Target, a DUF6916 domain-containing protein from Oceanospirillaceae: MEAITYDSMESLLGQQVTLSDQADNSVRLTISEVERTALDGDDWEAFAVSLEGQDDFRVPQGMYRLTHEAIGSGELFITAHGPTEYQAVISRKR

Starting design, a 93-residue minibinder: SEYVYEGPKEDIVDLLKDLLKIVKSKKTKKKLRKALKKVKKGKSVTIRDGNTTLTIVPEGGKEGDSLEIEVDLEDPEDTMVFATLANHMALNQ

Modelled complex:
């Protein structure tokens, strides 16, 4: 069962999720936007998740585990777009 | 950090073709076309995005013939496309 989908991320809009690294360091991020991308269609599920942090930590670009009680956990690649602004762009073949 | 992902050639080709359809920048299109040609031949592509190196290996491909592509960190389309590749490969392991 895939934890990170358009529907699961949209259902968590406005809620906090836990983002952890391989050393079990973790931070809380807020899902602030979930939008389908131009790639989305009959062949691809494709969407972007915007994530907001706080001034007291920075998340370097890379692979992390996202966890939430309602969905479990999954991996995603995070890019930083400001001191407290992050994004993941997901695509999955249907 | 360094990531090496293997996947079916046809899946990687399909994603690259579909990304090529939505990209507007000629520079990013050129990078995608180069990657597509290499993957179609069963060859690996290594993408550098700042401190991150991502190598995409078609299953059954030759590891010695890697094409290297550098992401322009100031180009949002470059960054989005190659982040999409990274997430896709990671989610399909």
């Amino acid at each position: 069962m895939e934890a990170i989908t358009y529907d699961s991320m949209e259902s968590l809009l406005g809620q906090q999720v836990t983002l952890s690294d391989q050393a079990d360091n973790s931070v809380r991020l807020t899902i602030s936007e979930v939008e389908r991308t131009a790639l989305d269609g009959d062949d691809w599920e494709a969407f972007a998740v915007s994530l907001e942090g706080q001034d007291d930590f920075r998340v370097p670009q890379g692979m992390y585990r996202l966890t939430h009680e309602a969905i479990g956990s999954g991996e995603l690649f995070i890019t930083a777009h400001g001191p407290t602004e992050y994004q993941a762009v997901i695509s999955r073949k249907r | 950090s360094e990531y090496v992902y293997e996947g079916p050639k046809e899946d990687i080709v399909d994603l690259l073709k579909d990304l090529l359809k939505i990209v507007k920048s000629k520079k990013t299109k050129k990078k995608l076309r180069k990657a597509l040609k290499k993957v179609k031949k069963g060859k690996s592509v290594t993408i550098r995005d700042g401190n991150t190196t991502l190598t995409i290996v078609p299953e059954g491909g030759k590891e010695g013939d890697s094409l290297e592509i550098e992401v322009d960190l100031e180009d949002p389309e470059d960054t989005m496309v190659f982040a999409t590749l990274a997430n896709h490969m990671a989610l399909n392991q």

The site on the target spans strand residues, including Trp44, Met63, Phe77 and Val89 to Lys93, and loop residues such as Leu39 and Gln61. The binder meets it mainly through its first and third helices. Every structure here is computed, and every verdict on binding is a prediction, not a measurement.

## D18E

The binder's Asp18 packs against and hydrogen-bonds to target Trp44, near the like-charged Asp43. With D18E, the binder may well hold the target much as before, by prediction. Glutamate trades the hydrogen bond for packing on Leu39, suggesting that bond is dispensable. Asp18 stays.

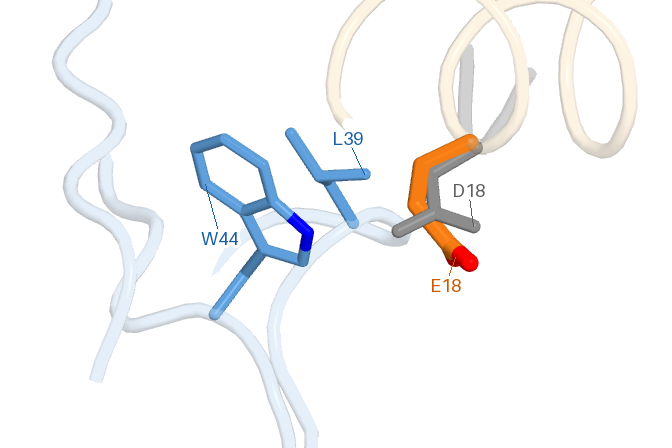
D18E beside target Leu39 and Trp44, with the old side chain gray, the new one orange and target residues blue. Throughout, dashed lines are the polar contacts of just the one model drawn; the text goes by what most predictions agree on, which may be fewer bonds.

## D49M

Asp49, on the binder's second strand, hydrogen-bonds to target Gln61. Swapping in D49M is predicted to make a stronger binder. Methionine keeps the backbone hydrogen bond and packs on Gln61 and Phe77, whose aromatic face probably prefers a nonpolar neighbor. This becomes the working design.

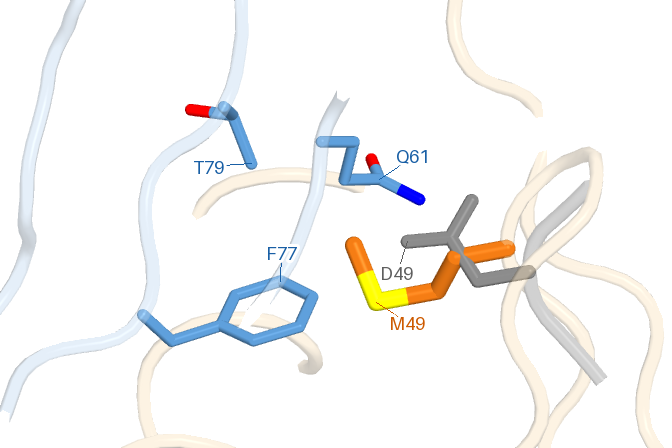
D49M with target Gln61, Phe77 and Thr79.

## T84K

Thr84, in the third helix, only grazes target Leu39, Val89 and Ser91. Introduced into the binder, T84K lowers the predicted affinity. Lysine hydrogen-bonds to Thr37 and Ser91 and packs on Val89, but binder Asp18 and Leu19 lose packing on Trp44 and Leu39, respectively. The long side chain may unsettle the neighboring helix.

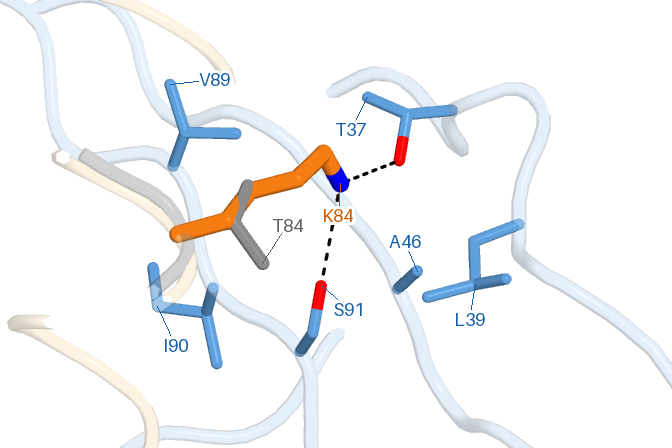
T84K with target Thr37, Leu39, Val89 and Ser91.

## Y3L/A86Q

Tyr3, on the first strand, packs on target Met63 and hydrogen-bonds to its backbone, while Ala86 in the third helix rests on Phe77. The Y3L/A86Q mutant's modelled grip is far looser than before. No reliable bound arrangement emerges, and the loss cannot be assigned to either change alone.

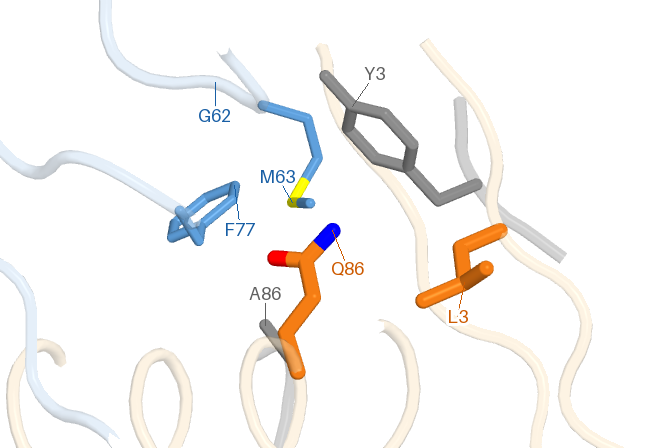
Y3L/A86Q with target Gly62, Met63 and Phe77.

## L19M

Leu19, in the first helix, packs on target Leu39. With L19M in place, predicted binding is weaker than for the working design. Methionine scarcely reaches Leu39, so leucine's shape may fit better here.

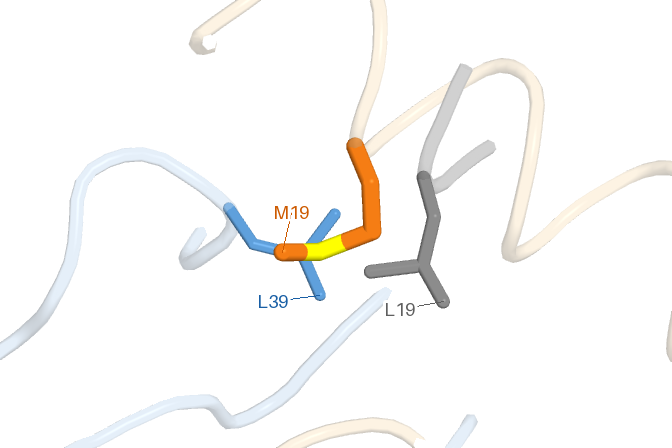
L19M with target Leu39.

## A83F

Ala83, in the third helix, lies at the edge of contact with target Thr79 and Val89. With A83F, the binder is expected to bind less avidly. The ring packs on both residues, so the contacts do not explain the decline; its bulk may be awkward to accommodate.

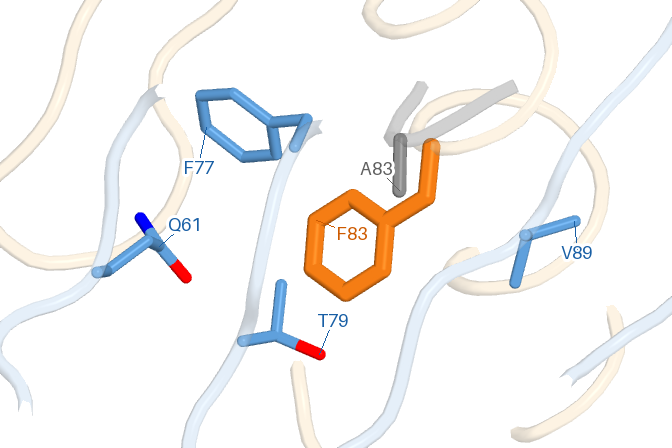
A83F with target Phe77, Thr79 and Val89.

## D18L

Asp18 still sits against target Trp44, close to Asp43. Swapping in D18L leaves a much weaker binder in the prediction. Leucine packs on Leu39 and Trp44, as glutamate does, but binder Leu19 loses Leu39 and Thr52 loses a hydrogen bond to Gln61. Since glutamate is tolerated, charge or polarity seems to matter here, despite the nearby acid.

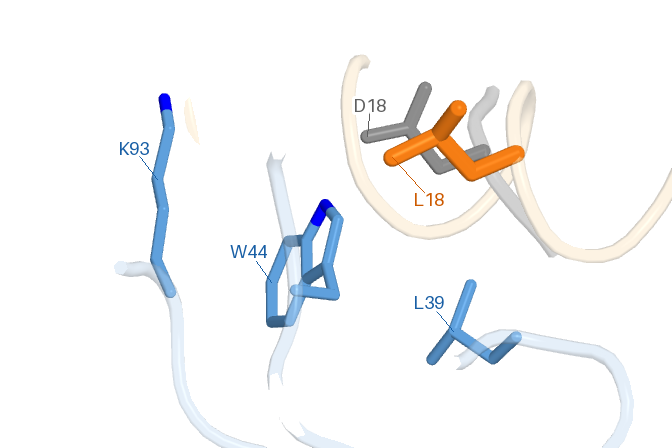
D18L with target Leu39, Trp44 and Lys93.

## L91Q

Leu91, at the end of the third helix, brushes target Glu75, Ile90, Ser91 and Arg92. Introduced into the binder, L91Q improves the computed affinity. Glutamine hydrogen-bonds to Arg92 and the backbone of Glu75, apparently using polar partners that leucine cannot. The working design takes on this change.

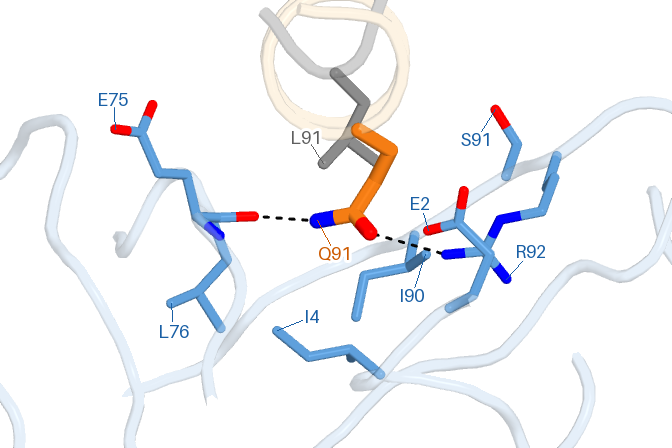
L91Q with target Glu75, Ile90, Ser91 and Arg92.

## Y3R

The binder's Tyr3 both packs and hydrogen-bonds at target Met63. The Y3R mutant's predicted grip is looser than before. Arginine keeps the packing and forms a salt bridge with Glu75, but loses the hydrogen bond. Binder Met49 and Thr52 also lose their bonds to Gln61, and Ala90 leaves Met63, so tyrosine may help seat this whole edge.

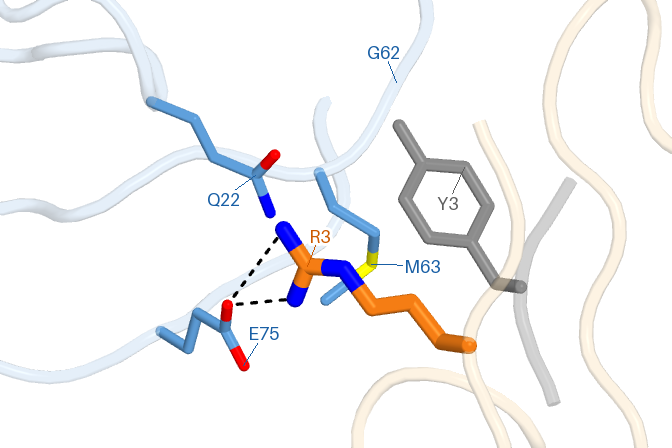
Y3R with target Gly62, Met63 and Glu75.

## L15R

Leu15, in the first helix, packs on target Trp44. With L15R in place, modelled binding is far weaker than for the working design. Arginine still touches Trp44 but brings positive charge near Lys93, whose salt bridge to binder Asp14 disappears. Repulsion is a likely cause.

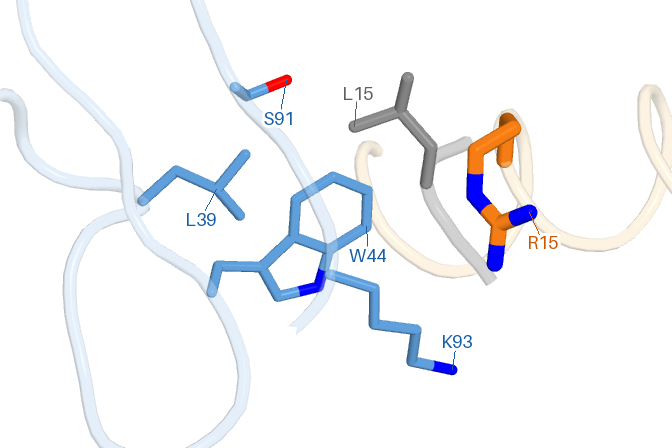
L15R with target Leu39, Trp44 and Lys93.

## N87R

Asn87, in the third helix, packs among target Leu76, Phe77, Val89 and Ile90 and hydrogen-bonds to the backbones of Phe77 and Val89. With N87R, the binder may well bind far less avidly, the prediction yielding no dependable complex. A long, charged side chain probably cannot replace a compact amide in this enclosed spot.

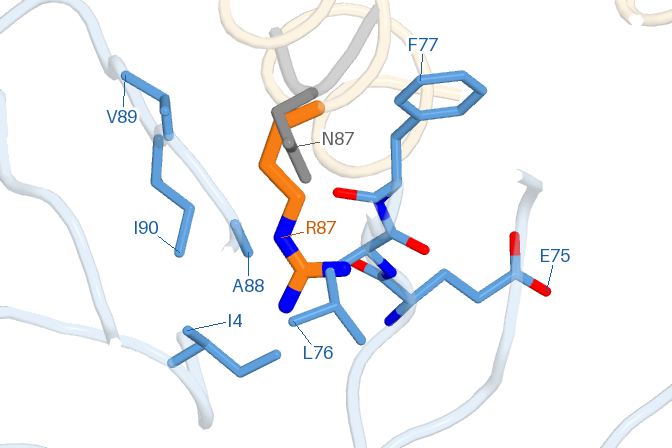
N87R laid onto the earlier design's pose, with target Leu76, Phe77, Val89 and Ile90.

## A86F

The binder's Ala86 rests its methyl group on target Phe77. Swapping in A86F is expected to leave a weaker binder. Phenylalanine packs on the same residue and gains no other partner. The contacts offer no clear cause, though the helix may sit closer with a small residue here.

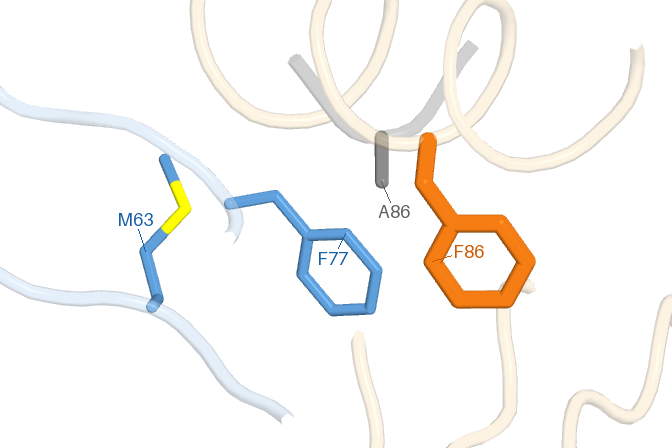
A86F with target Met63 and Phe77.

## T84S/Q91E

Binder Thr84 lightly touches target Leu39, Val89 and Ser91, while Gln91 hydrogen-bonds to Arg92 and the Glu75 backbone. Introduced together, T84S/Q91E raise the predicted affinity. Serine packs on Val89, glutamate forms a salt bridge with Arg92 despite nearby Glu2, and binder His88 gains a hydrogen bond to the Ser91 backbone. Either change could be responsible, and both join the working design.

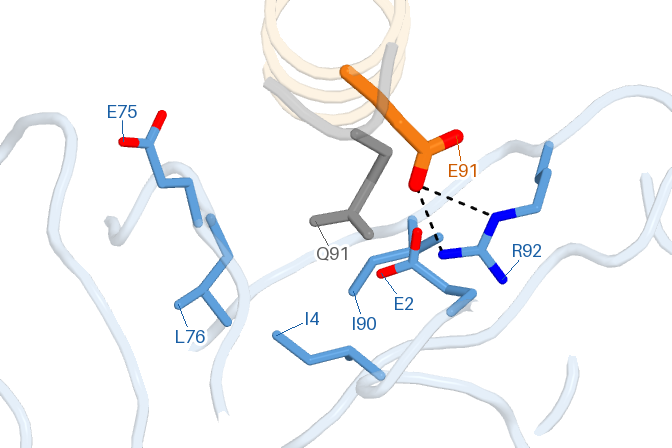
Q91E with target Glu2, Glu75 and Arg92.

## H88F

His88, in the third helix, packs on target Trp44 and hydrogen-bonds to the Ser91 backbone. The H88F mutant's computed grip is much looser than before. Phenylalanine makes neither interaction and merely skims Ser91. Histidine's smaller, polar ring appears to supply something aromatic character alone cannot.

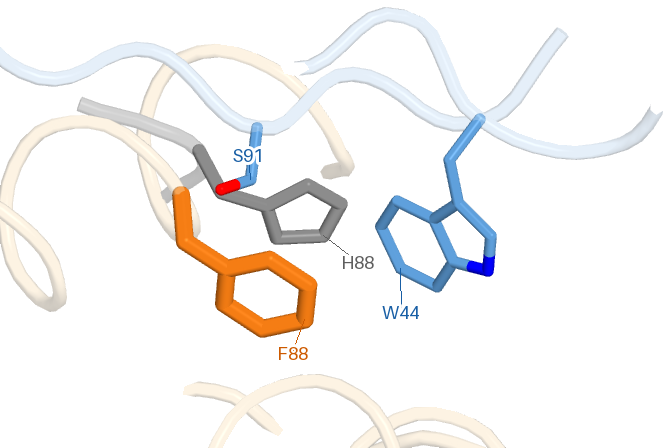
H88F with target Trp44 and Ser91.

## A90L

Ala90, in the third helix, packs on target Met63. With A90L in place, predicted binding falls far below that of the working design. Leucine reaches both Met63 and Phe77, but binder Leu54 loses its contact with Phe77, which suggests crowding.

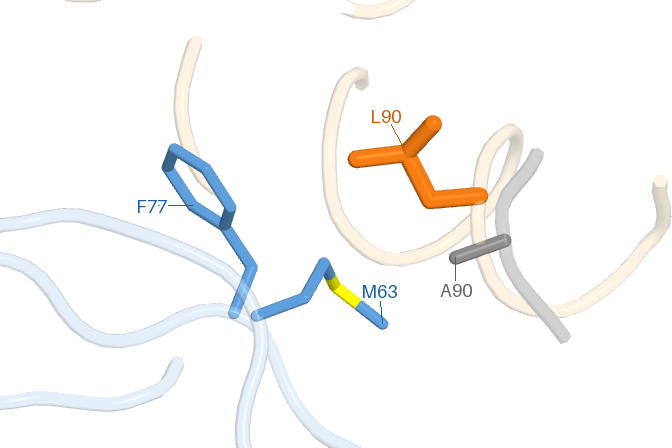
A90L with target Met63 and Phe77.

## I22V

Ile22, in the first helix, packs on target Ala38. With I22V, the binder is predicted to bind more avidly. Valine touches both Ala38 and Leu39, perhaps because its shorter side chain lets the helix settle against that loop. The change is carried forward.

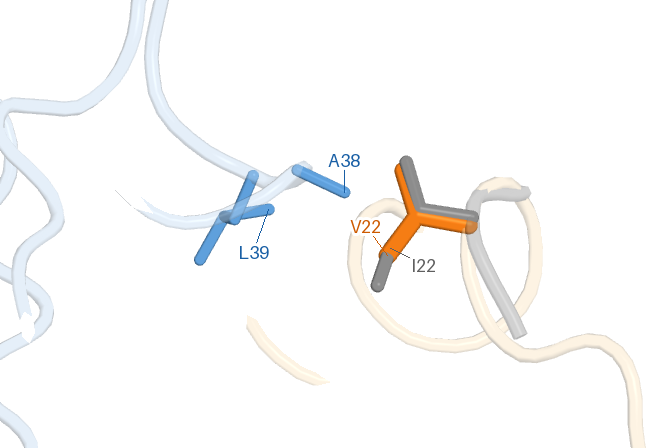
I22V with target Ala38 and Leu39.

## L19V

In the working design, Leu19 now makes only glancing contact with target Leu39. Swapping in L19V gives a far weaker binder in the model. Valine's contact is similarly faint, leaving the drop unexplained by the interface. Since methionine also fares worse, leucine may support the binder's own helix packing.

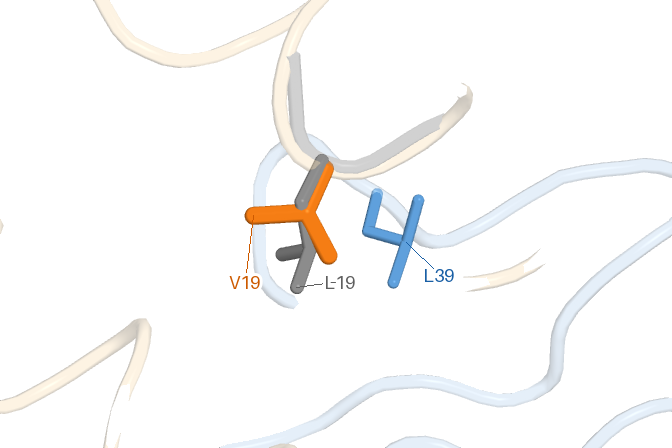
L19V with target Leu39.

## M80N

Met80, early in the third helix, barely reaches target Val89. Introduced into the binder, M80N leaves the predicted affinity about the same. Asparagine packs on Val89 without evident benefit, suggesting a tolerant position. Met80 stays.

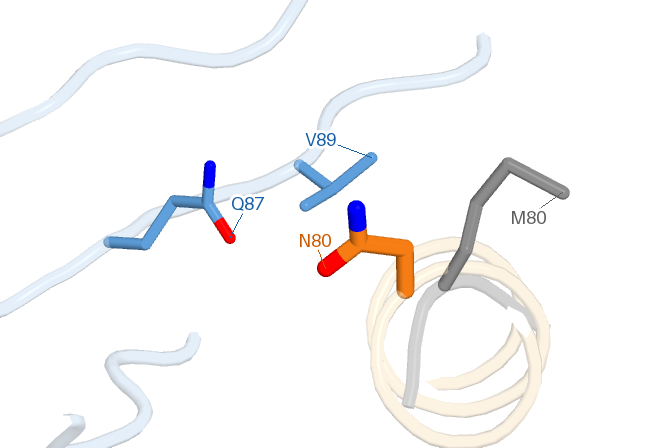
M80N with target Gln87 and Val89.

## The resulting design

The best design carries I22V/D49M/T84S/L91E. It is predicted to bind far better than the starting design, with a confidently modelled interface.

Its sequence: SEYVYEGPKEDIVDLLKDLLKVVKSKKTKKKLRKALKKVKKGKSVTIRMGNTTLTIVPEGGKEGDSLEIEVDLEDPEDTMVFASLANHMAENQ

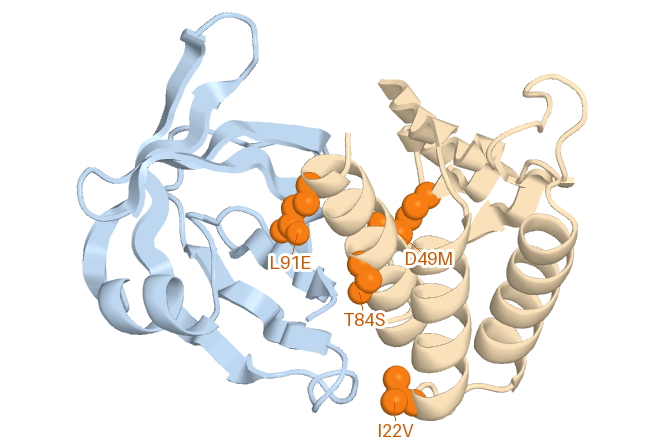
The whole complex, with the target pale blue, the binder pale orange and side chains that differ from the start as orange spheres.

## What the target wants

The predictions favor a third helix lying close against the target's strands. The binder's Asn87 appears central, pairing a compact amide with the backbones of target Phe77 and Val89. Around it, small residues are preferred: alanine at 83, 86 and 90, and serine or threonine at 84. Histidine suits position 88, and position 91 favors a polar partner for target Arg92, either glutamine or, as tested alongside Ser84, glutamate.

On the binder's strands, the predictions favor Tyr3 against target Met63 and methionine at 49 against Phe77. In the first helix, they favor leucine at 15 against target Trp44, an acidic residue at 18, leucine at 19, and valine at 22 against Ala38 and Leu39.

The changes to avoid are added bulk at binder positions 83, 84, 86, 87 and 90, positive charge near target Lys93, and nonpolar replacements for the binder's Asp18 or His88. A new contact often accompanies weaker predicted binding, so each change is best judged by what the rest of the interface keeps.